The binder covered a surface of the regulatory protein LuxR from Geitlerinema sp. PCC 7407 formed by an exposed strand edge, a neighboring helix and the loop between them.

Target sequence: MFTQSPQMNNRTCIAERSPTQRFSSSSATAEREPQPRSFEILRAVLESLEDGILILTPQGQIVHANVRAQQMCQALHRGTKERRPLPDSIWRVCRALVEGREILPEHPMMIESEVLTAGATKIRAQARWLAPEEGDRPYVLVTLEDLQASMQKVAIADVEKYGLTPREAEVWMLRRADCSYKEIAAQLYITLNTVKKHMKNIQAKRQQFEWVEEA

Starting binder, a 68-residue minibinder: MTEEDKRRGVAYMLRDEARNIRELGVPDIVIETDIFEEIEDGEQVLVGELYIYRSSGTFLESVTYYVR

Computed backbone of the complex, before any changes:
């Protein structure tokens, strides 16, 4: 039989599926062919991201994890007795997305969790359905962001720019992450009045800097 | 589905998650929830929040549902 087509290009008679399936001689290990350059570039882009990328089945099985995701999962496991490859905190977000689809099937949904690791790093996990097209097997995309690293970069720049003390830098870092004064006090184990004092000093330093910089 | 049904669904999800967390038996936790609407990129989004912290105020975890 001929699938015809004028030509084609594509994977005409060899597929790891039925003979008519032309998408790929898949990247199955048995082929050993070099992958197309565009696929290699996309993989390199995924590995260059600062965010962790996880692709999961609805049952929580890991289909893919870039290096950053592997590192963040290790951080989430540290200090726990968890034995599954997927950290329990990430599984809960995935489960919530799956169950939420059953409760509100006509409403697209994203579920976000922020979790503190044993190393005091805050990781933000965002779970959403990946390409929920008709007929395709559904996957869950989870992105992982290390909020501590982002705040450290900003705080380092600001410390140098405004001449902030180490404690002022900690307060400012959290304020720039949109934490309330009350949340800052709780996180740093200081009083609300102490946070206000630090913020007053920070604002004074910013004003002085801005005054000097205007022509 | 009406906006009331959507809000009721989110409320159910928050209550269910809060129950699951309490059943873990972690001592001295406080769970706070809220539901509100936001506009994101010109589109209305229903938001359900759940925060977990120690009675001392120490943050432990948050879970947020964004529902369109």
């Amino acid at each position: 039989m001929f699938t015809q087509s004028p030509q084609m290009n594509n994977r005409t008679c060899i597929a790891e599926r039925s003979p008519t399936q032309r998408f790929s001689s898949s990247s199955a290990t048995a082929e050993r062919e070099p992958q197309p350059r565009s696929f290699e570039i996309l993989r390199a882009v995924l590995e260059s991201l600062e965010d962790g990328i996880l692709i999961l089945t609805p049952q929580g099985q890991i289909v893919h994890a870039n290096v950053r995701a592997q590192q963040m999962c290790q951080a989430l496991h540290r200090g726990t007795k968890e034995r599954r490859p997927l950290p329990d905190s990430i599984w809960r977000v995935c489960r919530a997305l799956v169950e939420g689809r059953e409760i509100l099937p006509e409403h697209p949904m994203m579920i976000e969790s922020e979790v503190l690791t044993a190393g005091a790093t805050k990781i933000r996990a965002q779970a959403r359905w990946l390409a929920p097209e008709e007929g395709d097997r559904p996957y869950v995309l989870v992105t992982l962001e290390d909020l501590q690293a982002s705040m450290q970069k900003v705080a380092i720049a600001d410390v140098e720019k405004y001449g902030l003390t180490p404690r002022e830098a900690e307060v400012w870092m959290l304020r720039r992450a949109d934490c309330s004064y009350k949340e800052i006090a709780a996180q740093l184990y200081i009083t609300l009045n102490t946070v206000k004092k630090h913020m007053k000093n920070i604002q004074a330093k910013r004003q002085q800097f801005e005054w000097v910089e205007e022509a | 589905m009406t906006e009331e049904d959507k809000r009721r669904g989110v409320a159910y999800m928050l209550r269910d998650e809060a129950r699951n967390i309490r059943e873990l038996g972690v001592p001295d936790i406080v769970i706070e929830t809220d539901i509100f609407e936001e506009i994101e990129d010109g589109e209305q989004v229903l938001v359900g929040e759940l925060y977990i912290y120690r009675s001392s105020g120490t943050f432990l975890e948050s879970v947020t549902y964004y529902v369109r």

The binder's third strand paired with the target's backbone from M110 to E114, while its first helix lay against the target's helix near R95, E99 and I103. Each mutant was made from the best design so far, called the template, and compared with it. All structures and binding changes were computed by a model, and none was measured.

The first edit, E61M, replaced a glutamate in the binder's third strand that formed a salt bridge with target R92 and rested against V115. It was predicted to be favorable for binding. Methionine packed against R92, which now formed a salt bridge with binder E17, and binder S62 gained a hydrogen bond to the backbone of target E114. An uncharged side chain may have suited this spot beside the arginine's aliphatic stem. The mutant became the template.

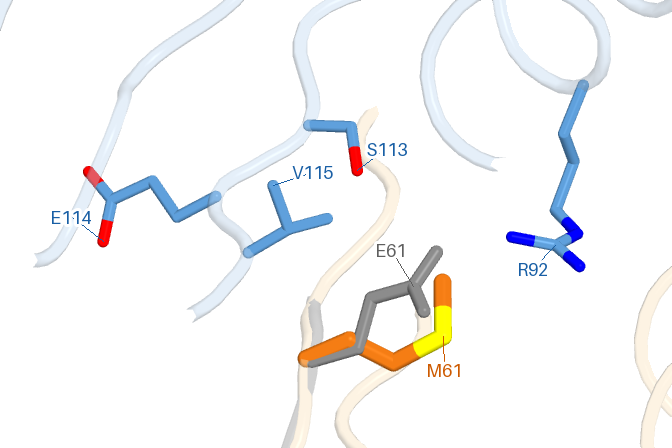
E61M with target R92, S113, E114 and V115; in the close-ups the old side chain is gray, the new one orange and the target's residues blue. Only one of the repeated predictions is pictured each time, with dashes for its possible hydrogen bonds; a bond that most other predictions lack is treated as absent in the text.

E17A/N20Q/M61E altered helix residues E17, which paired with target R92 and R95, and N20, which grazed R95, along with M61 beside R92. This mutant was expected to bind less avidly than the template. Q20 hydrogen-bonded to R95 and E99, and E61 regained its salt bridge, but A17 made no lasting contact and the added S62 bond disappeared. Undoing E61M probably contributed, although the edits could not be separated.

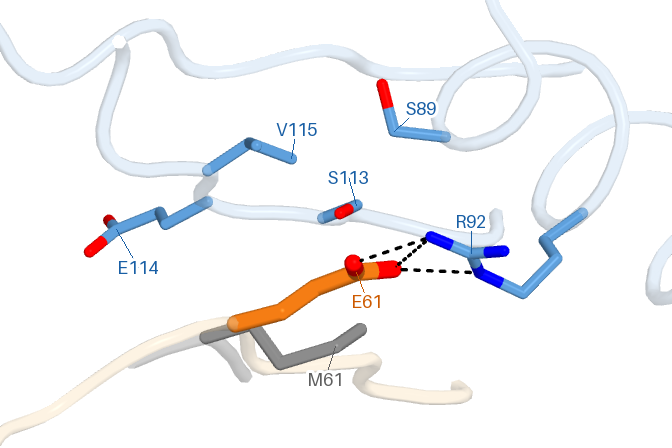
M61E with target S89, R92, S113, E114 and V115.

Y12F removed the hydroxyl from a helix tyrosine that lay against target I103. The model marked it as probably neutral. Phenylalanine kept the contact, suggesting that the hydroxyl added little.

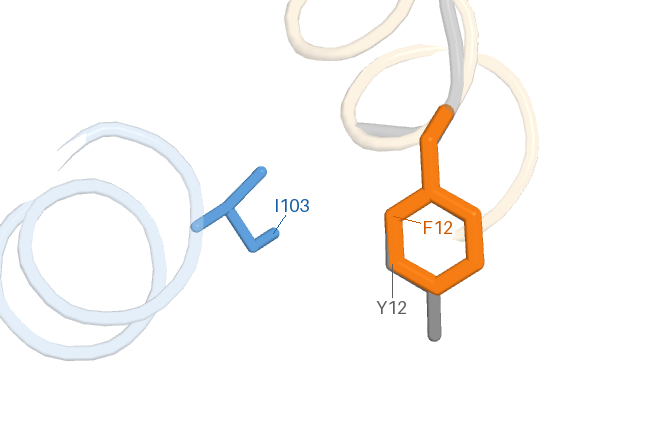
Y12F with target I103.

N20T changed the helix asparagine that only brushed target R95. Predicted affinity stayed level. Threonine touched R95 just as lightly, as might be expected at the rim of an interface.

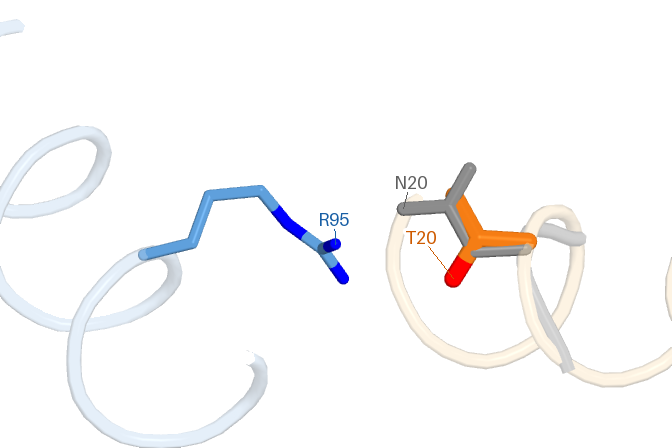
N20T with target R95.

Y12H put a smaller, more polar ring in place of the tyrosine on target I103. The modelled interface was plausibly as stable as before. Histidine still met I103, while binder M13 reached G100, N20 settled against R95, and D16 no longer sat close to the like-charged E99. These small adjustments apparently had little net effect.

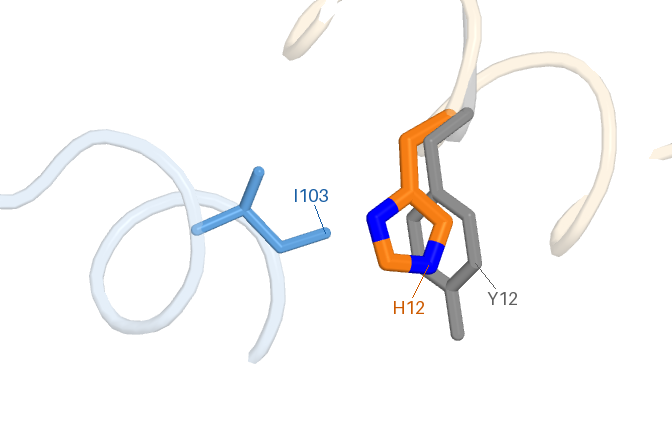
Y12H with target I103.

Y66W enlarged a strand residue that hydrogen-bonded to target M110 through the backbone and lay across M110 and E112. The computed verdict was unchanged binding. Tryptophan kept both interactions with M110 but lost E112, and binder M1 touched L104. The backbone pairing may have mattered more than ring size.

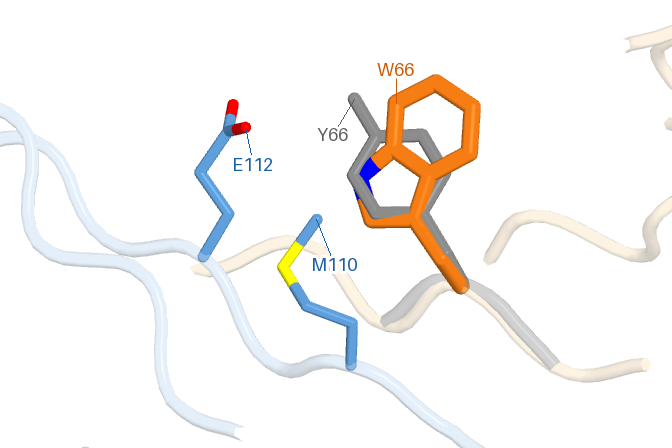
Y66W with target M110 and E112, the old binder laid onto the new pose.

G9I/V63Y/V67M enlarged helix residue G9, which skimmed target I103 and L104, and strand residues V63, lightly touching I111 to S113, and V67, seated on H107 and M109. The combination was predicted to be strongly unfavorable for binding. I9 and M67 reached L104, and Y63 hydrogen-bonded to R92, but binder M13 lost I103 and E17 lost R92. The added bulk may have unseated the helix, though no single edit could be blamed.

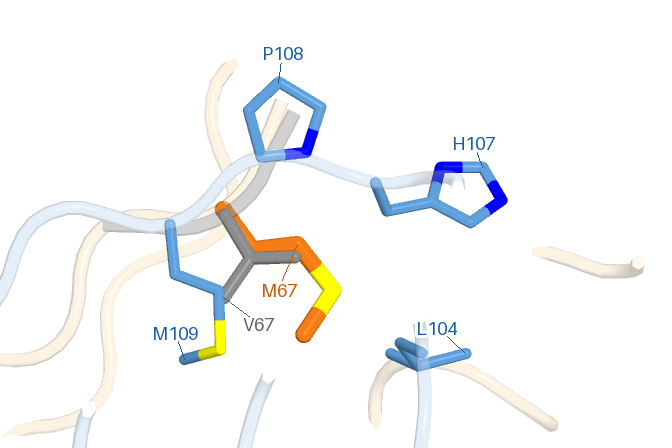
V67M with target L104, H107, P108 and M109.

M1F changed the binder's first residue, which had no persistent contact with the target. The mutant was expected to bind just as the template did. Phenylalanine also remained unengaged, which probably explained the indifference.

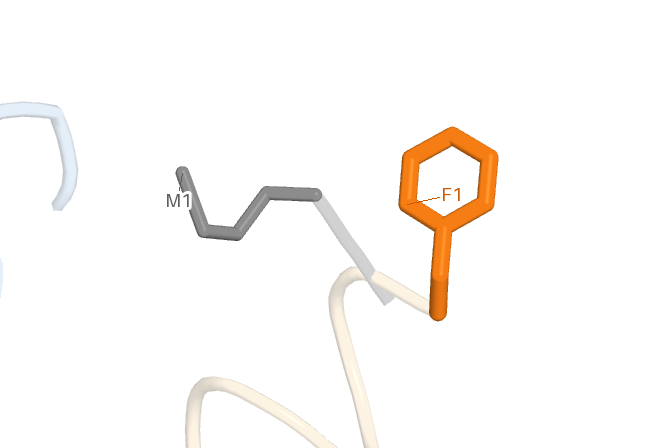
M1F, the old binder laid onto the new pose, with no target residue close enough to be drawn.

G9F placed an aromatic ring where the helix glycine had skimmed target I103 and L104. The model marked it as probably a worse binder. F9 spread across E99, G100, I103, L104 and M109, but binder Y12 and M13 both lost I103, with Y12 moving to E99. The rigid ring seemed to gain its contacts at its neighbors' expense.

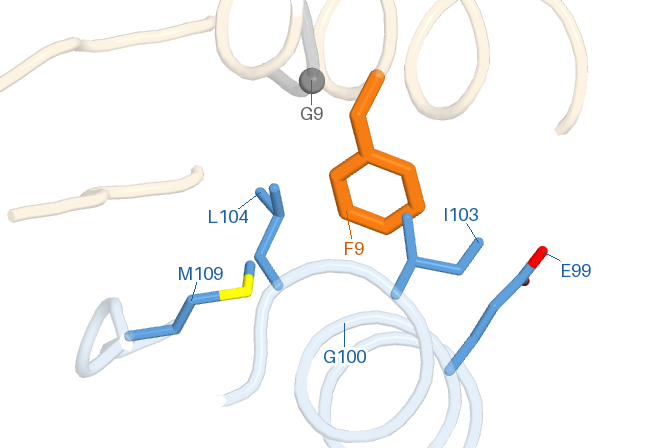
G9F with target E99, G100, I103, L104 and M109.

Y66F took the hydroxyl from the strand tyrosine lying over target M110 and E112. Predicted affinity held steady. Phenylalanine preserved that packing and the backbone bond, so the hydroxyl appeared dispensable.

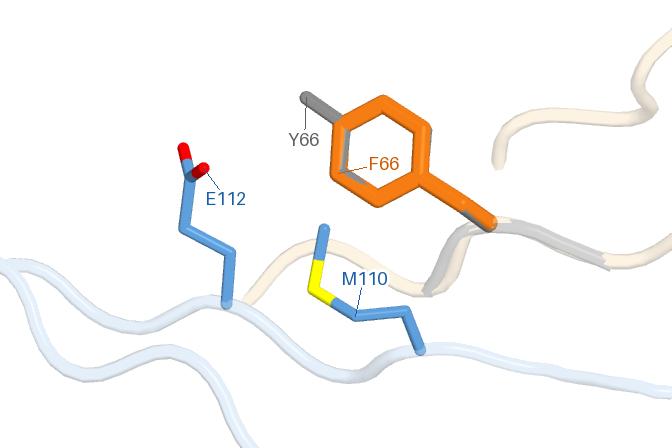
Y66F with target M110 and E112.

M61Q exchanged the strand methionine on target R92 for a polar residue of similar length. The interface was plausibly as stable as the template's in the model. Glutamine hydrogen-bonded to R92, S113 and the S89 backbone, and binder L60 extended the strand pairing to L116. Since methionine and glutamine both served, the earlier gain may have come more from removing the charge than from adding hydrophobicity.

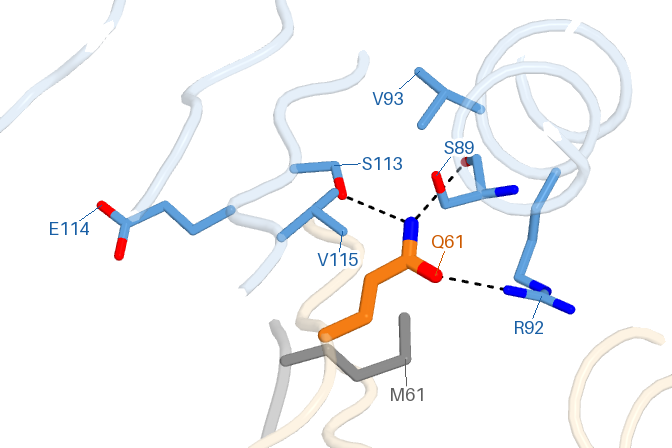
M61Q with target S89, R92, V93, S113, E114 and V115.

G9A/E17M/I52V changed the glycine near target I103 and L104, the glutamate paired with R92 and R95, and a second-strand isoleucine with no stable target contact. The computed verdict was improved binding. A9 packed against L104, M17 lay against R92 without the salt bridges, and V52 stayed clear of the target. Binder M1 also met L104, and R68 leaned on P108. Alanine may have filled a small gap and steadied the helix, but the credit belonged to the edits jointly. This mutant became the template.

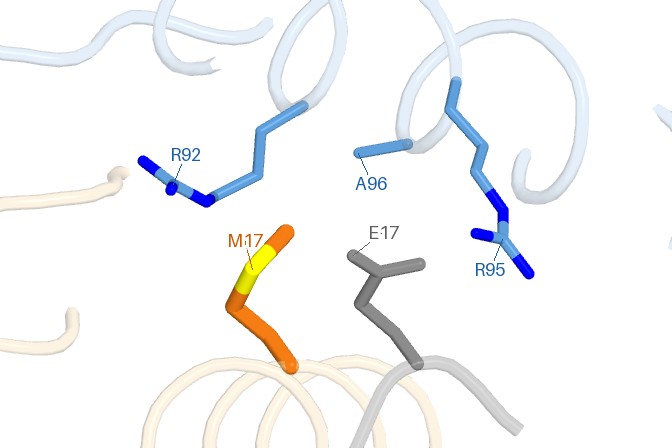
E17M with target R92, R95 and A96.

R68Y replaced the binder's last residue, which rested on target P108 and bonded to it backbone to backbone. It was predicted to be neutral for binding. Tyrosine kept both interactions, suggesting that the positive charge was unnecessary.

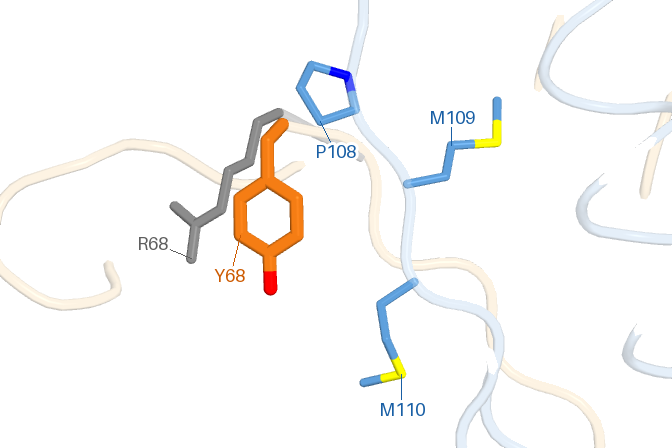
R68Y with target P108, M109 and M110.

M1F/D16E/M17L altered the terminal methionine on target L104, the helix aspartate near E99 and the helix methionine on R92. The mutant was expected to bind about as avidly as the template. The binder shifted: F1 and D5 met H107, and E16 touched A96 while staying near E99. L17 had no lasting contact, and binder A9 and M13 lost their hydrophobic partners. Gains and losses may have balanced.

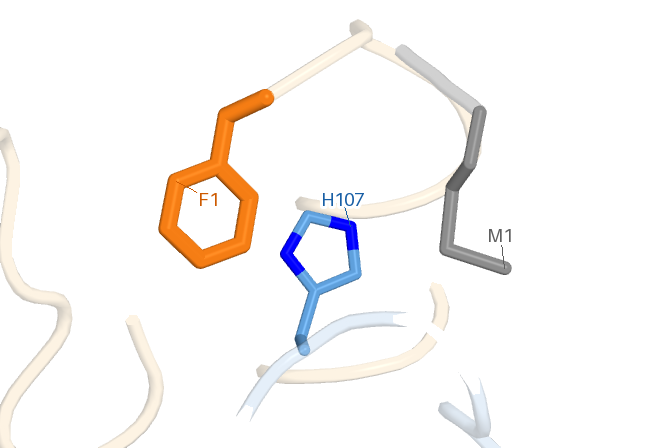
M1F with target H107, the old binder laid onto the new pose.

Y12M substituted a flexible chain for the helix ring on target I103. The model rated it a probably neutral change. Methionine maintained that contact, and binder D16 was no longer close to E99. Position 12 seemed to need no aromatic ring to cover I103.

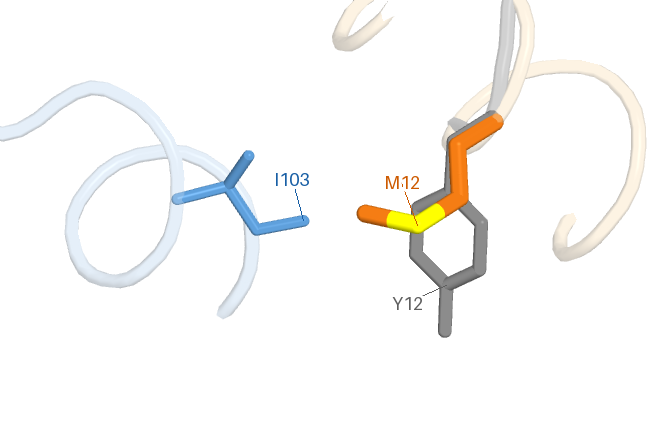
Y12M with target I103.

A9L lengthened the helix alanine that touched target L104. Predicted affinity remained level. Leucine held L104, but the binder moved, gaining contacts through M1, D5 and R8 while M13 lost I103, M17 lost R92 and Y65 lost A96. Leucine was apparently accommodated by repositioning, without net benefit.

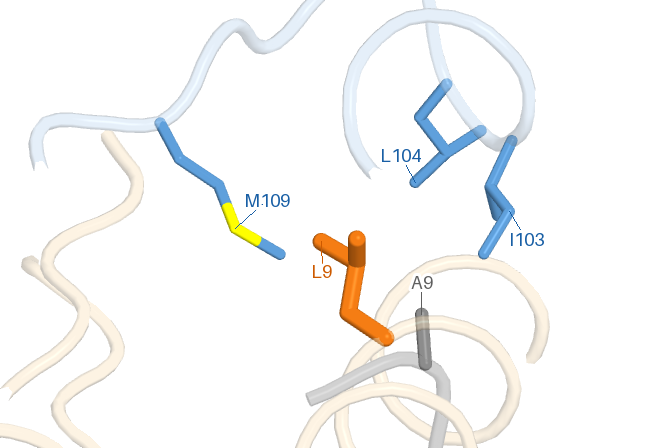
A9L with target I103, L104 and M109.

M13H replaced the helix methionine packed against target I103 and M109. The modelled interface was plausibly less stable. Histidine touched E99, G100 and I103 but no longer M109. A polar ring probably fitted this hydrophobic patch less well than a flexible, nonpolar chain.

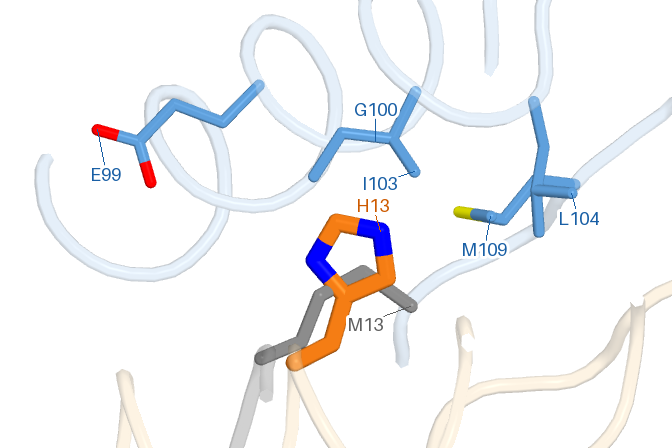
M13H with target E99, G100, I103, L104 and M109.

D16S removed the helix charge that sat close to target E99. The computed verdict was unchanged binding. Serine made no persistent contact, and any repulsion it relieved was presumably small.

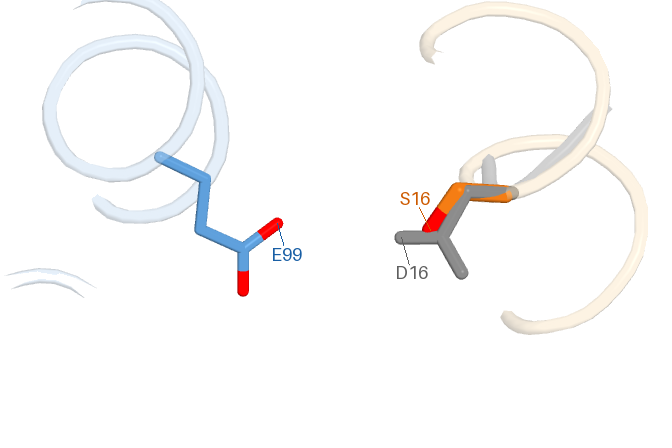
D16S with target E99.

The best design overall carried G9A/E17M/I52V/E61M. It was predicted to bind far better than the starting binder, and its interface was modelled with confidence.

Final sequence: MTEEDKRRAVAYMLRDMARNIRELGVPDIVIETDIFEEIEDGEQVLVGELYVYRSSGTFLMSVTYYVR

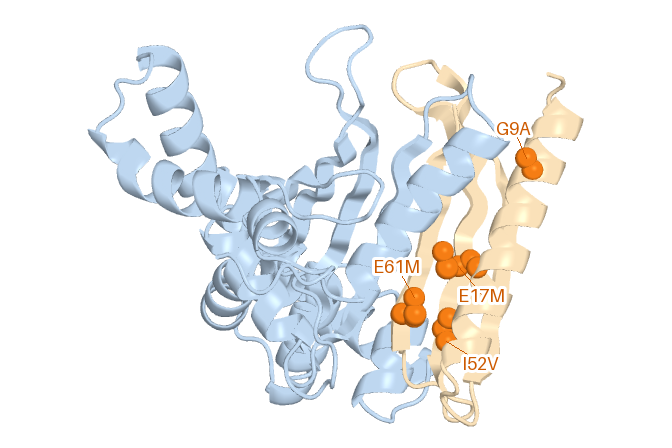
The final complex, with the target pale blue, the binder pale orange and the side chains that differ from the start as orange spheres.

The predictions favored a binder that kept its backbone pairing with target P108 to E114 through positions 62, 64, 66 and 68, with F59, Y65 and V67 packing alongside. Any of the aromatic residues tried served at 66. Beside target R92, they favored uncharged side chains: methionine or glutamine at 61 rather than glutamate, and methionine at 17, though the latter was supported only in combination. On the hydrophobic patch of target I103, L104 and M109, they favored methionine over histidine at 13 and accepted alanine or leucine at 9. Positions 1, 12, 16, 20 and 68 tolerated the single edits tried. The changes to avoid were phenylalanine at 9, a polar ring at 13 and simultaneous enlargement of 9, 63 and 67, all of which made new contacts while displacing existing ones.